How can an antibody grip a surface where exposed backbone and small nonpolar side chains lie among charges of both signs? Each polar group it buries gives up water and needs a new partner. This is the problem posed by our site on large ribosomal subunit protein bL12 from Solidesulfovibrio magneticus.

Target sequence: MSEITKEQVVDFIANMTVLELSQFIKELEEKFGVSAAAPAMGMMMAAPAAGEAAPAEEEKTEFDVILTNAGGNKIAVIKVVRALTGLGLKEAKAKVDELPSSIKEAVSKAEAEDAKKQLEESGATCEIK

Starting antibody Fv: VH: QVQLQESGPGLVKPSETLSLTCTVSGFSVKKYNLHWVRQAPGKGLEWLGVISIFGKTYYNTPFTSRLTISVDTSKNQFSLKLSSVTAADTAVYYCARQYNLAFDHWGQGTLVTVSS VL: EIVLTQSPDFQSVTPKEKVTITCRASQSVDDDLHWYQQKPDQSPKLLIKHASTLASGIPSRFSGSGSGTDFTLTINSLEAEDAATYYCQQSLDFIYTFGQGTKLEIK

This is the structural model for those sequences.
Amino acid sequence: MSEITKEQVVDFIANMTVLELSQFIKELEEKFGVSAAAPAMGMMMAAPAAGEAAPAEEEKTEFDVILTNAGGNKIAVIKVVRALTGLGLKEAKAKVDELPSSIKEAVSKAEAEDAKKQLEESGATCEIK
Amino acid sequence: QVQLQESGPGLVKPSETLSLTCTVSGFSVKKYNLHWVRQAPGKGLEWLGVISIFGKTYYNTPFTSRLTISVDTSKNQFSLKLSSVTAADTAVYYCARQYNLAFDHWGQGTLVTVSS
Amino acid sequence: EIVLTQSPDFQSVTPKEKVTITCRASQSVDDDLHWYQQKPDQSPKLLIKHASTLASGIPSRFSGSGSGTDFTLTINSLEAEDAATYYCQQSLDFIYTFGQGTKLEIK
Repeated sequence: MSEITKEQVVDFIANMTVLELSQFIKELEEKFGVSAAAPAMGMMMAAPAAGEAAPAEEEKTEFDVILTNAGGNKIAVIKVVRALTGLGLKEAKAKVDELPSSIKEAVSKAEAEDAKKQLEESGATCEIK
Repeated sequence: QVQLQESGPGLVKPSETLSLTCTVSGFSVKKYNLHWVRQAPGKGLEWLGVISIFGKTYYNTPFTSRLTISVDTSKNQFSLKLSSVTAADTAVYYCARQYNLAFDHWGQGTLVTVSS
Repeated sequence: EIVLTQSPDFQSVTPKEKVTITCRASQSVDDDLHWYQQKPDQSPKLLIKHASTLASGIPSRFSGSGSGTDFTLTINSLEAEDAATYYCQQSLDFIYTFGQGTKLEIK
């Protein structure tokens, strides 16, 4: 297979009209399941200069999962905390009793969402930061 | 693809320290609870200990004075050191990843023989 | 320490028959009990998690039941490839323990 170089991509984007670039950005947004941030700053990353794949602005790659409320079934939450952290029962109970508390640190987005789903299924409330 | 692989010397002399490394791929050692389990020839499975995602270790009671489990995040590895070994420590040693309290992925195991 | 006692220790079984293996805990482990299969010269493989949840990729002929102290692993229609040793394991709290194992052989 032929390899597409970074310069070829830059040239392709640089030769687009503004309309073509706008449509291309929408197509990329749909493919990656994201939206362009509202241009509160008045500039779009997808401006012609964004040929360097402007979504390469720092994207957070590590997330923390913070337990904020145990809900109505603390015992069920403690069980999930043991599962997620590997802590012994005493330490897991402390995580549920002393809120807010960190349950996962520096994990991928997928891992953080999975942990959040499990905690919420037990009746807890948590945040991904 | 999640994988774990044990490595280390297959032969250790009595009274010396058994040292094994588990190299993992497809996940970060920092983000999962990581266990060591062993199996003496013809015998059942014996849980040795764990290092949790917060770095806390828990060891099976007979091993608390001899066992050290540690992690090296820069190499994506975790390790076992068992001091003062005897013939009773001859076993296949497994590393395992814990997810939702179950051991969902195991290494292939490495036989360690303690013999003079 | 929570002791897990499996029954039987050994069973010779005819293909296509139903097989039942039990695990009894010395104290309640809730549903924090898991089953593993170990074929000769292989590492253990997770079969059932949390007493009754089938692990990914495991055939539906395997099932688990129970809670508290009495647990059962069932193979509904034994296949030749199911010849192995089966272990239960509790994860209620440290220290974790395994049952002594149940060896199944094909008759």

All structures and binding outcomes here are computed predictions, with nothing measured. Antibody residues carry HC (heavy chain) or LC (light chain), and unprefixed residues belong to the target. Numbering runs sequentially along each chain. Each design modifies the parent sequence, meaning the best so far.

## Design 1

We begin with HC K30R + LC F94W. HC Lys30 has no steady partner, while LC Phe94 rests on the loop residues Gly86 and Gly88. The design scores below the parent sequence.

HC Arg30 only grazes the target. LC Trp94 hydrogen-bonds to Glu91, but the pose shifts and HC Lys56 loses its salt bridge there, possibly a poor trade.

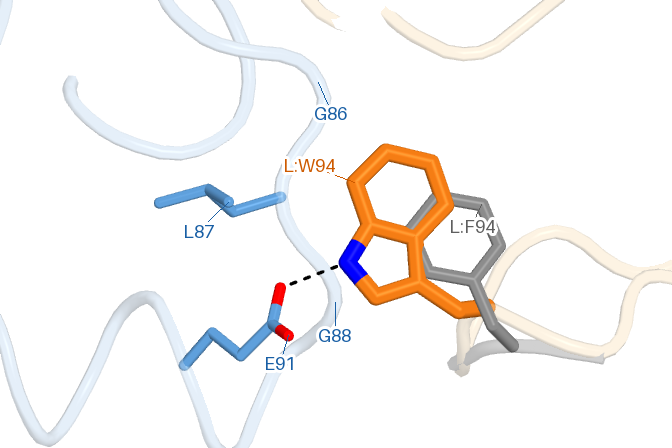
LC F94W beside target Gly86, Leu87, Gly88 and Glu91, with the old side chain gray, the new orange and the target blue. In every panel, a dashed line is a polar contact in that particular model; only those that persist from model to model count as bonds in the text.

## Design 2

HC K31H + LC F94W pairs the same tryptophan with replacement of HC Lys31, which hydrogen-bonds to Lys104 and the Ala106 backbone and touches Val107. Predicted binding is about unchanged, so the parent sequence stays.

HC His31 keeps the Ala106 and Val107 contacts, suggesting that histidine can substitute here. LC Trp94 again bonds to Glu91.

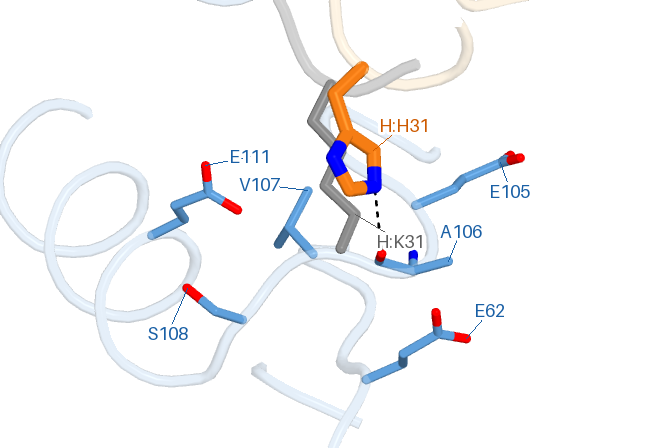
HC K31H near target Ala106 and Val107.

## Design 3

HC I53T + HC Y58F alters CDR-H2. HC Ile53 lies against Thr85 and Lys104, while HC Tyr58 hydrogen-bonds to Glu91 and the Gly88 backbone. The pair is predicted to diminish binding.

No reliable pose emerges. Losing either nonpolar surface or the tyrosine hydroxyl could be responsible.

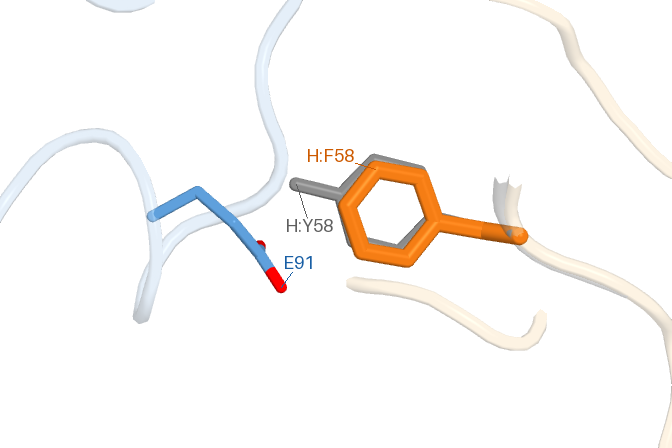
HC Y58F with target Glu91.

## Design 4

In HC I53L + LC D30Q, the changes replace that same isoleucine and an aspartate that brushes Lys79. The design scores level with the parent sequence and is set aside.

HC Leu53 retains Thr85 but not Lys104, and LC Gln30 skims Ile75. Preserving nonpolar contact with Thr85 may be enough.

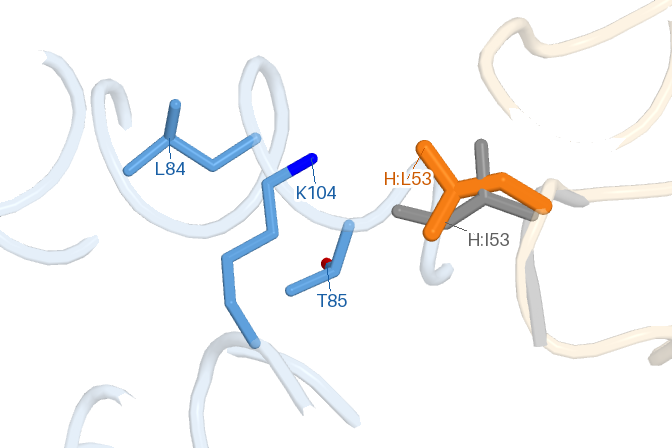
HC I53L near target Leu84, Thr85 and Lys104.

## Design 5

HC K31L + HC Y58F + HC N100D replaces side chains that hydrogen-bond to Ala106, to Gly88 and Glu91, and to Gln118, respectively. This combination scores far below the parent sequence.

The pose is too uncertain to interpret. All three changes remove side-chain hydrogen-bond donors, a plausible cost that we cannot apportion.

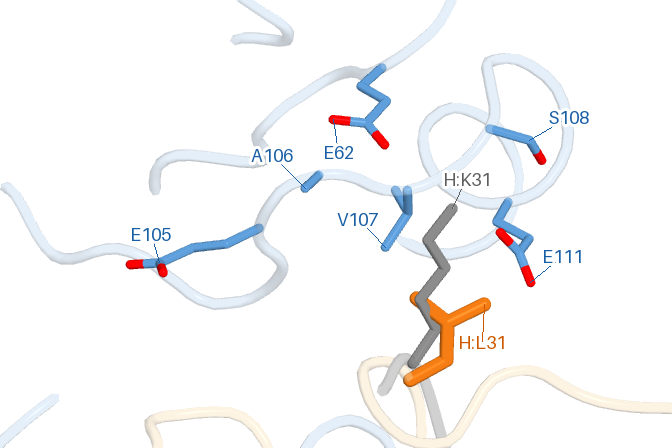
HC K31L with target Ala106 and Val107.

## Design 6

HC K31H + HC Y58H + HC N100E replaces those same donors. Binding is predicted to diminish.

In a shifted pose, HC His31 holds Ala106, HC His58 keeps Glu91 but loses Leu87 and Gly88, and HC Glu100 lacks the Gln118 bond. These lost contacts may outweigh those gained elsewhere.

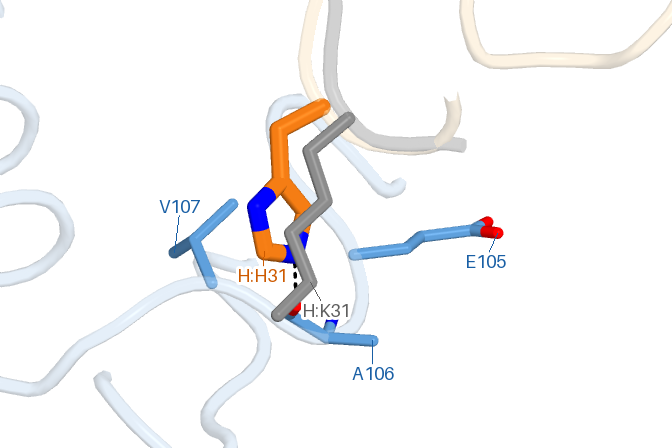
HC K31H beside target Glu105, Ala106 and Val107.

## Design 7

Consider HC N33F + HC F54N + HC K56H. HC Asn33 bonds to the Gly86 backbone, HC Phe54 nestles among Thr85, Leu87, Lys95, Ile103 and Glu105, and HC Lys56 pairs with Glu91. The changes are predicted to diminish binding sharply.

There is no dependable pose. Removing the broad aromatic contact is one likely cost, and crowding the target loop is another.

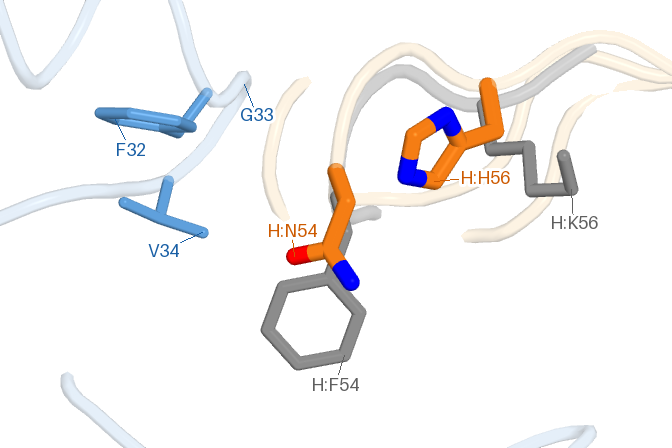
HC F54N + HC K56H with target Phe32, Gly33 and Val34.

## Design 8

HC K31G + LC D93E removes the lysine side chain from Ala106 and Val107 and lengthens an aspartate bonded to the Leu89 backbone. The design scores slightly above the parent sequence and replaces it.

HC Gly31 still bonds to Lys104 through its backbone, while LC Glu93 merely grazes Arg82. Neighboring HC Lys30 gains a salt bridge to Glu62, which may offset the lost contacts.

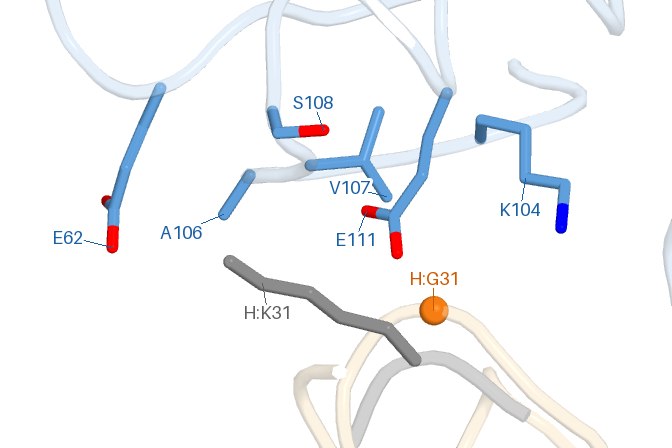
HC K31G near target Glu62, Lys104, Ala106 and Val107.

## Design 9

HC N33M + HC I53M puts methionines where asparagine touches Gly86 and isoleucine touches Thr85 and Lys104. The result scores far below the parent sequence.

Both methionines preserve those contacts, but HC Phe54 loses Leu87 and Lys95, and HC Tyr32 loses its Glu111 bond. The longer chains may unsettle their neighbors.

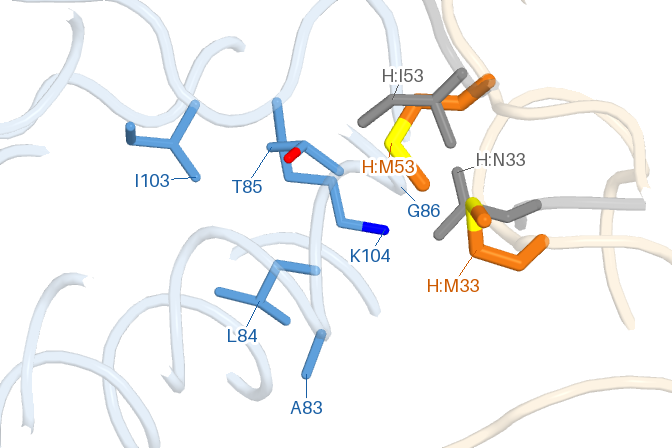
HC N33M + HC I53M beside target Leu84, Thr85, Gly86 and Lys104.

## Design 10

HC G31S + HC S52I changes the glycine bonded to Lys104 and a serine in faint contact with Thr85 and Leu87. Predicted binding holds steady, and neither change is kept.

HC Ser31 adds a hydrogen bond to Glu111 as HC Tyr32 loses its own, perhaps an even exchange. HC Ile52 remains marginal.

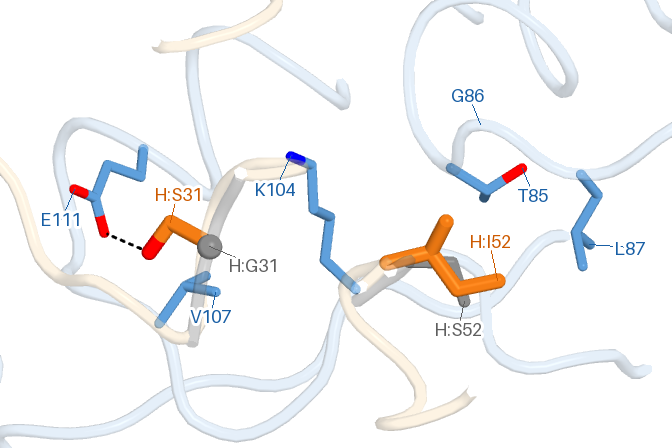
HC G31S + HC S52I with target Thr85, Leu87, Lys104 and Glu111.

## Design 11

HC Y32R + HC Y58F replaces tyrosines that hydrogen-bond to Glu111 and the Gly88 backbone, respectively. Together they are predicted to diminish binding.

HC Arg32 forms a salt bridge with Glu111 but also approaches Lys104, so repulsion may cancel the attraction. HC Phe58, lacking a hydroxyl, loses the Gly88 bond.

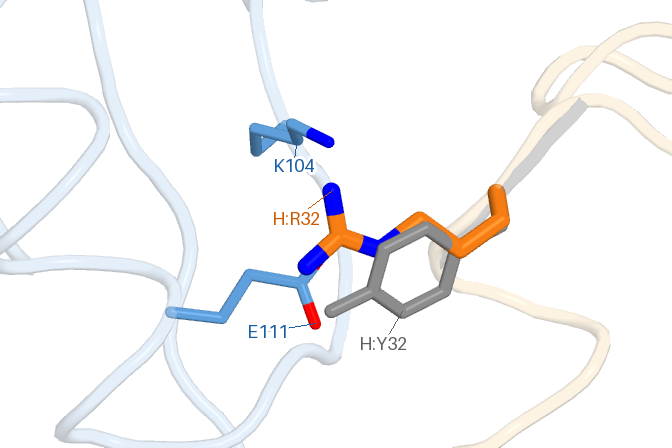
HC Y32R near target Lys104 and Glu111.

## Design 12

HC K30R + HC S52D changes the lysine contacting Glu62 and Ala106, and the serine brushing Thr85 and Leu87. This design scores above the parent sequence, and both changes carry forward.

HC Arg30 keeps only Ala106, HC Asp52 has no steady partner, and HC Lys56 loses its bridge to Glu91. The contacts do not explain the gain.

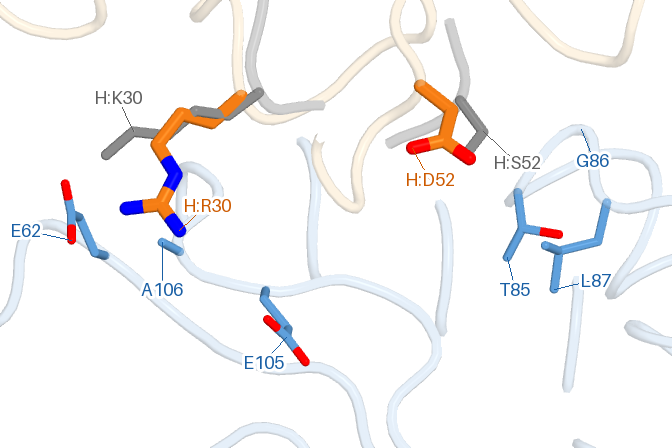
HC K30R + HC S52D with target Glu62, Thr85, Leu87 and Ala106.

## Design 13

HC N100E + HC F103I alters CDR-H3, where the asparagine now rests on Ala83 and the phenylalanine makes no lasting target contact. The design roughly ties with the parent sequence, which stays.

Neither new side chain engages much. The pose shifts, and HC Arg30 gains Glu62 while HC Gly31 loses Lys104, so gains and losses may balance.

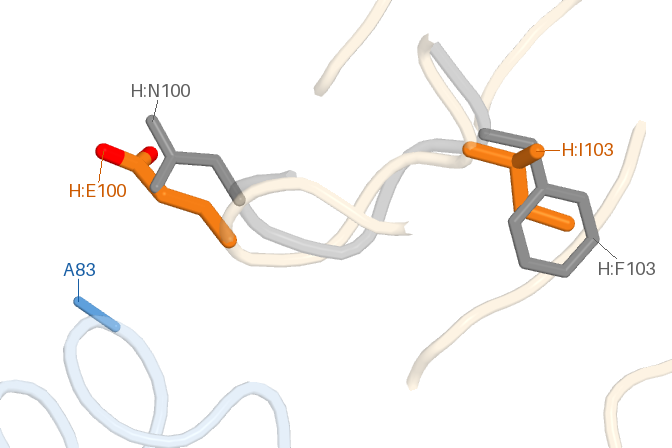
HC N100E + HC F103I with target Ala83.

## Design 14

HC N100E + LC V29I again replaces the asparagine on Ala83, now along with a valine that has no steady target contact. Predicted binding diminishes greatly.

HC Glu100 bonds to Ala83 and Gln118 but sits near Asp114, and LC Ile29 remains unengaged. Repulsion in this particular pose may contribute, although design 13 tolerates the same glutamate.

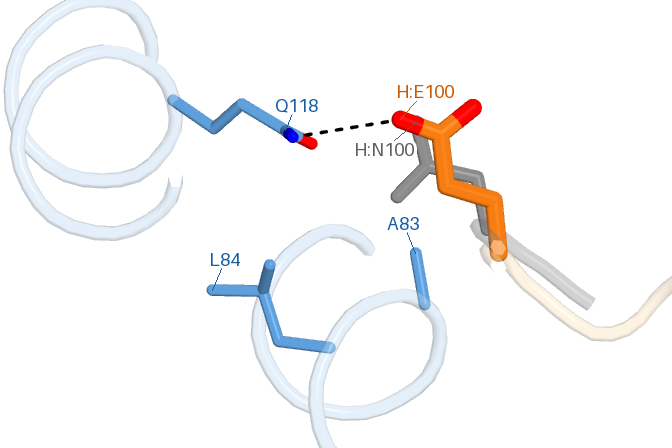
HC N100E beside target Ala83, Leu84 and Gln118.

## Design 15

HC F27M + HC I53E replaces a phenylalanine grazing Glu111 and the isoleucine against Thr85. The pair scores far below the parent sequence.

No trustworthy pose results. Burying a charge at Thr85 could be costly, or the phenylalanine may help support CDR-H1.

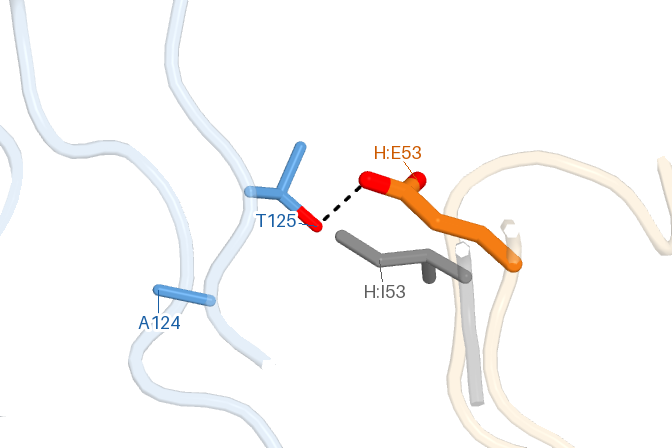
HC I53E with target Ala124 and Thr125.

## Design 16

In HC G31H + HC N100E + LC F94W, the old residues bond to Lys104, rest on Ala83 and skim Gly86, respectively. Binding is predicted to diminish steeply.

HC His31 reaches Ala106 and Val107, HC Glu100 brushes Ala83, and LC Trp94 lies on Gly88. HC Tyr99 loses its Asp114 bond, but the contacts offer no clear cause for so large a drop.

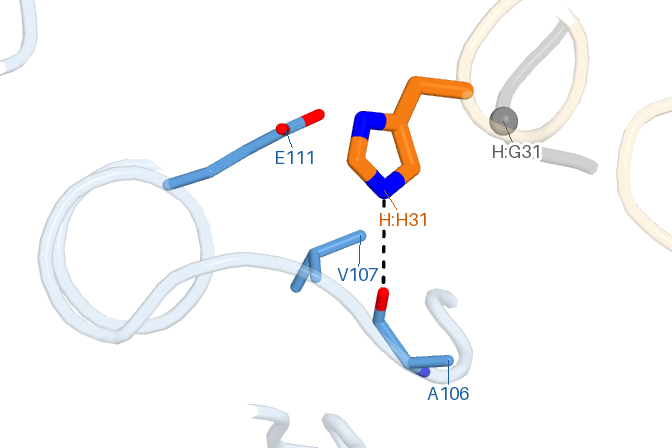
HC G31H near target Ala106, Val107 and Glu111.

## Design 17

HC G31H + HC N100E + HC F103I replaces the glycine at Lys104, the asparagine at Ala83 and the unengaged phenylalanine. The combination is predicted to boost binding and becomes the parent sequence.

HC His31 bonds to the Ala106 backbone and touches Val107, while the other new residues make little or no contact. The pose shifts, bringing HC Arg30 to Glu62 and HC Asp52 to Leu87. Only the histidine distinguishes this from design 13, so it appears to help in this background.

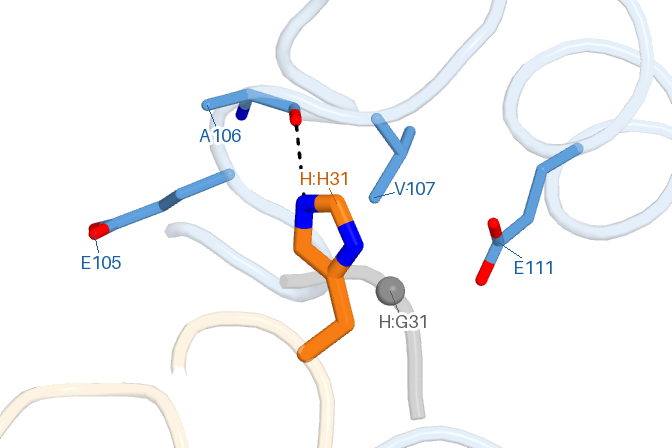
HC G31H beside target Glu105, Ala106, Val107 and Glu111.

## Design 18

HC H31I + HC N33L replaces the histidine bonded to Ala106 and the asparagine bonded to the Thr85 and Gly86 backbone. The design scores far below the parent sequence.

HC Ile31 loses steady contact, and HC Leu33 simply leans on Gly86. Neither side chain can hydrogen-bond, which probably leaves target backbone groups unsatisfied.

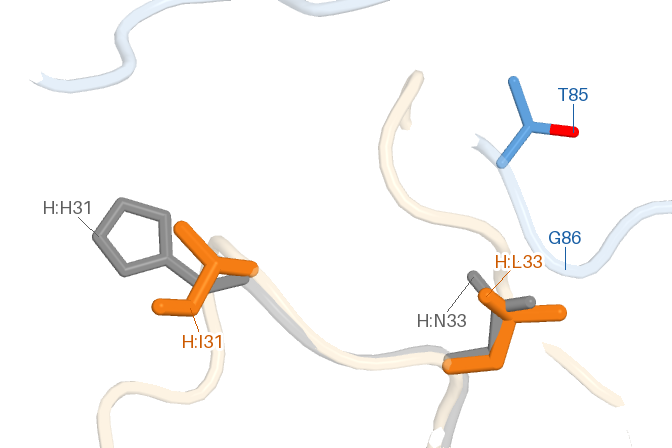
HC H31I + HC N33L with target Thr85 and Gly86.

## What the target favors

Design 17 is the best overall and scores far above the start. It carries HC K30R + HC K31H + HC S52D + HC N100E + HC F103I + LC D93E.

Final sequence: VH: QVQLQESGPGLVKPSETLSLTCTVSGFSVRHYNLHWVRQAPGKGLEWLGVIDIFGKTYYNTPFTSRLTISVDTSKNQFSLKLSSVTAADTAVYYCARQYELAIDHWGQGTLVTVSS VL: EIVLTQSPDFQSVTPKEKVTITCRASQSVDDDLHWYQQKPDQSPKLLIKHASTLASGIPSRFSGSGSGTDFTLTINSLEAEDAATYYCQQSLEFIYTFGQGTKLEIK

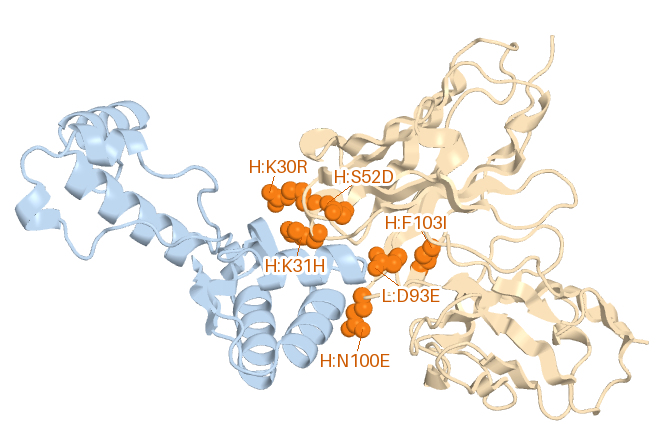
The final complex, with the target pale blue, the antibody pale orange and side chains that differ from the start as orange spheres.

The predictions favor polar partners for exposed backbone, set beside nonpolar packing. In the confidently modelled final interface, HC Asn33 bonds to Thr85 and Gly86, HC Gln98 to Gly86, and HC His31 to Ala106. Aromatic HC Phe54 spreads across the patch around Leu87 and Ile103, while HC position 53 suits isoleucine or leucine against Thr85. Salt bridges link HC Arg30 to Glu62 and LC Asp32 to Arg82, which the backbones of LC Ser91 and LC Leu92 also hold.

The predictions disfavor designs with nonpolar replacements for HC Asn33, leucine or isoleucine at HC position 31, polar residues at HC positions 53 or 54, or the loss of HC Tyr58. Any added charge should be checked for like-charged neighbors. Because changes come in groups, these preferences remain inferences, and the same change can fare differently in different company.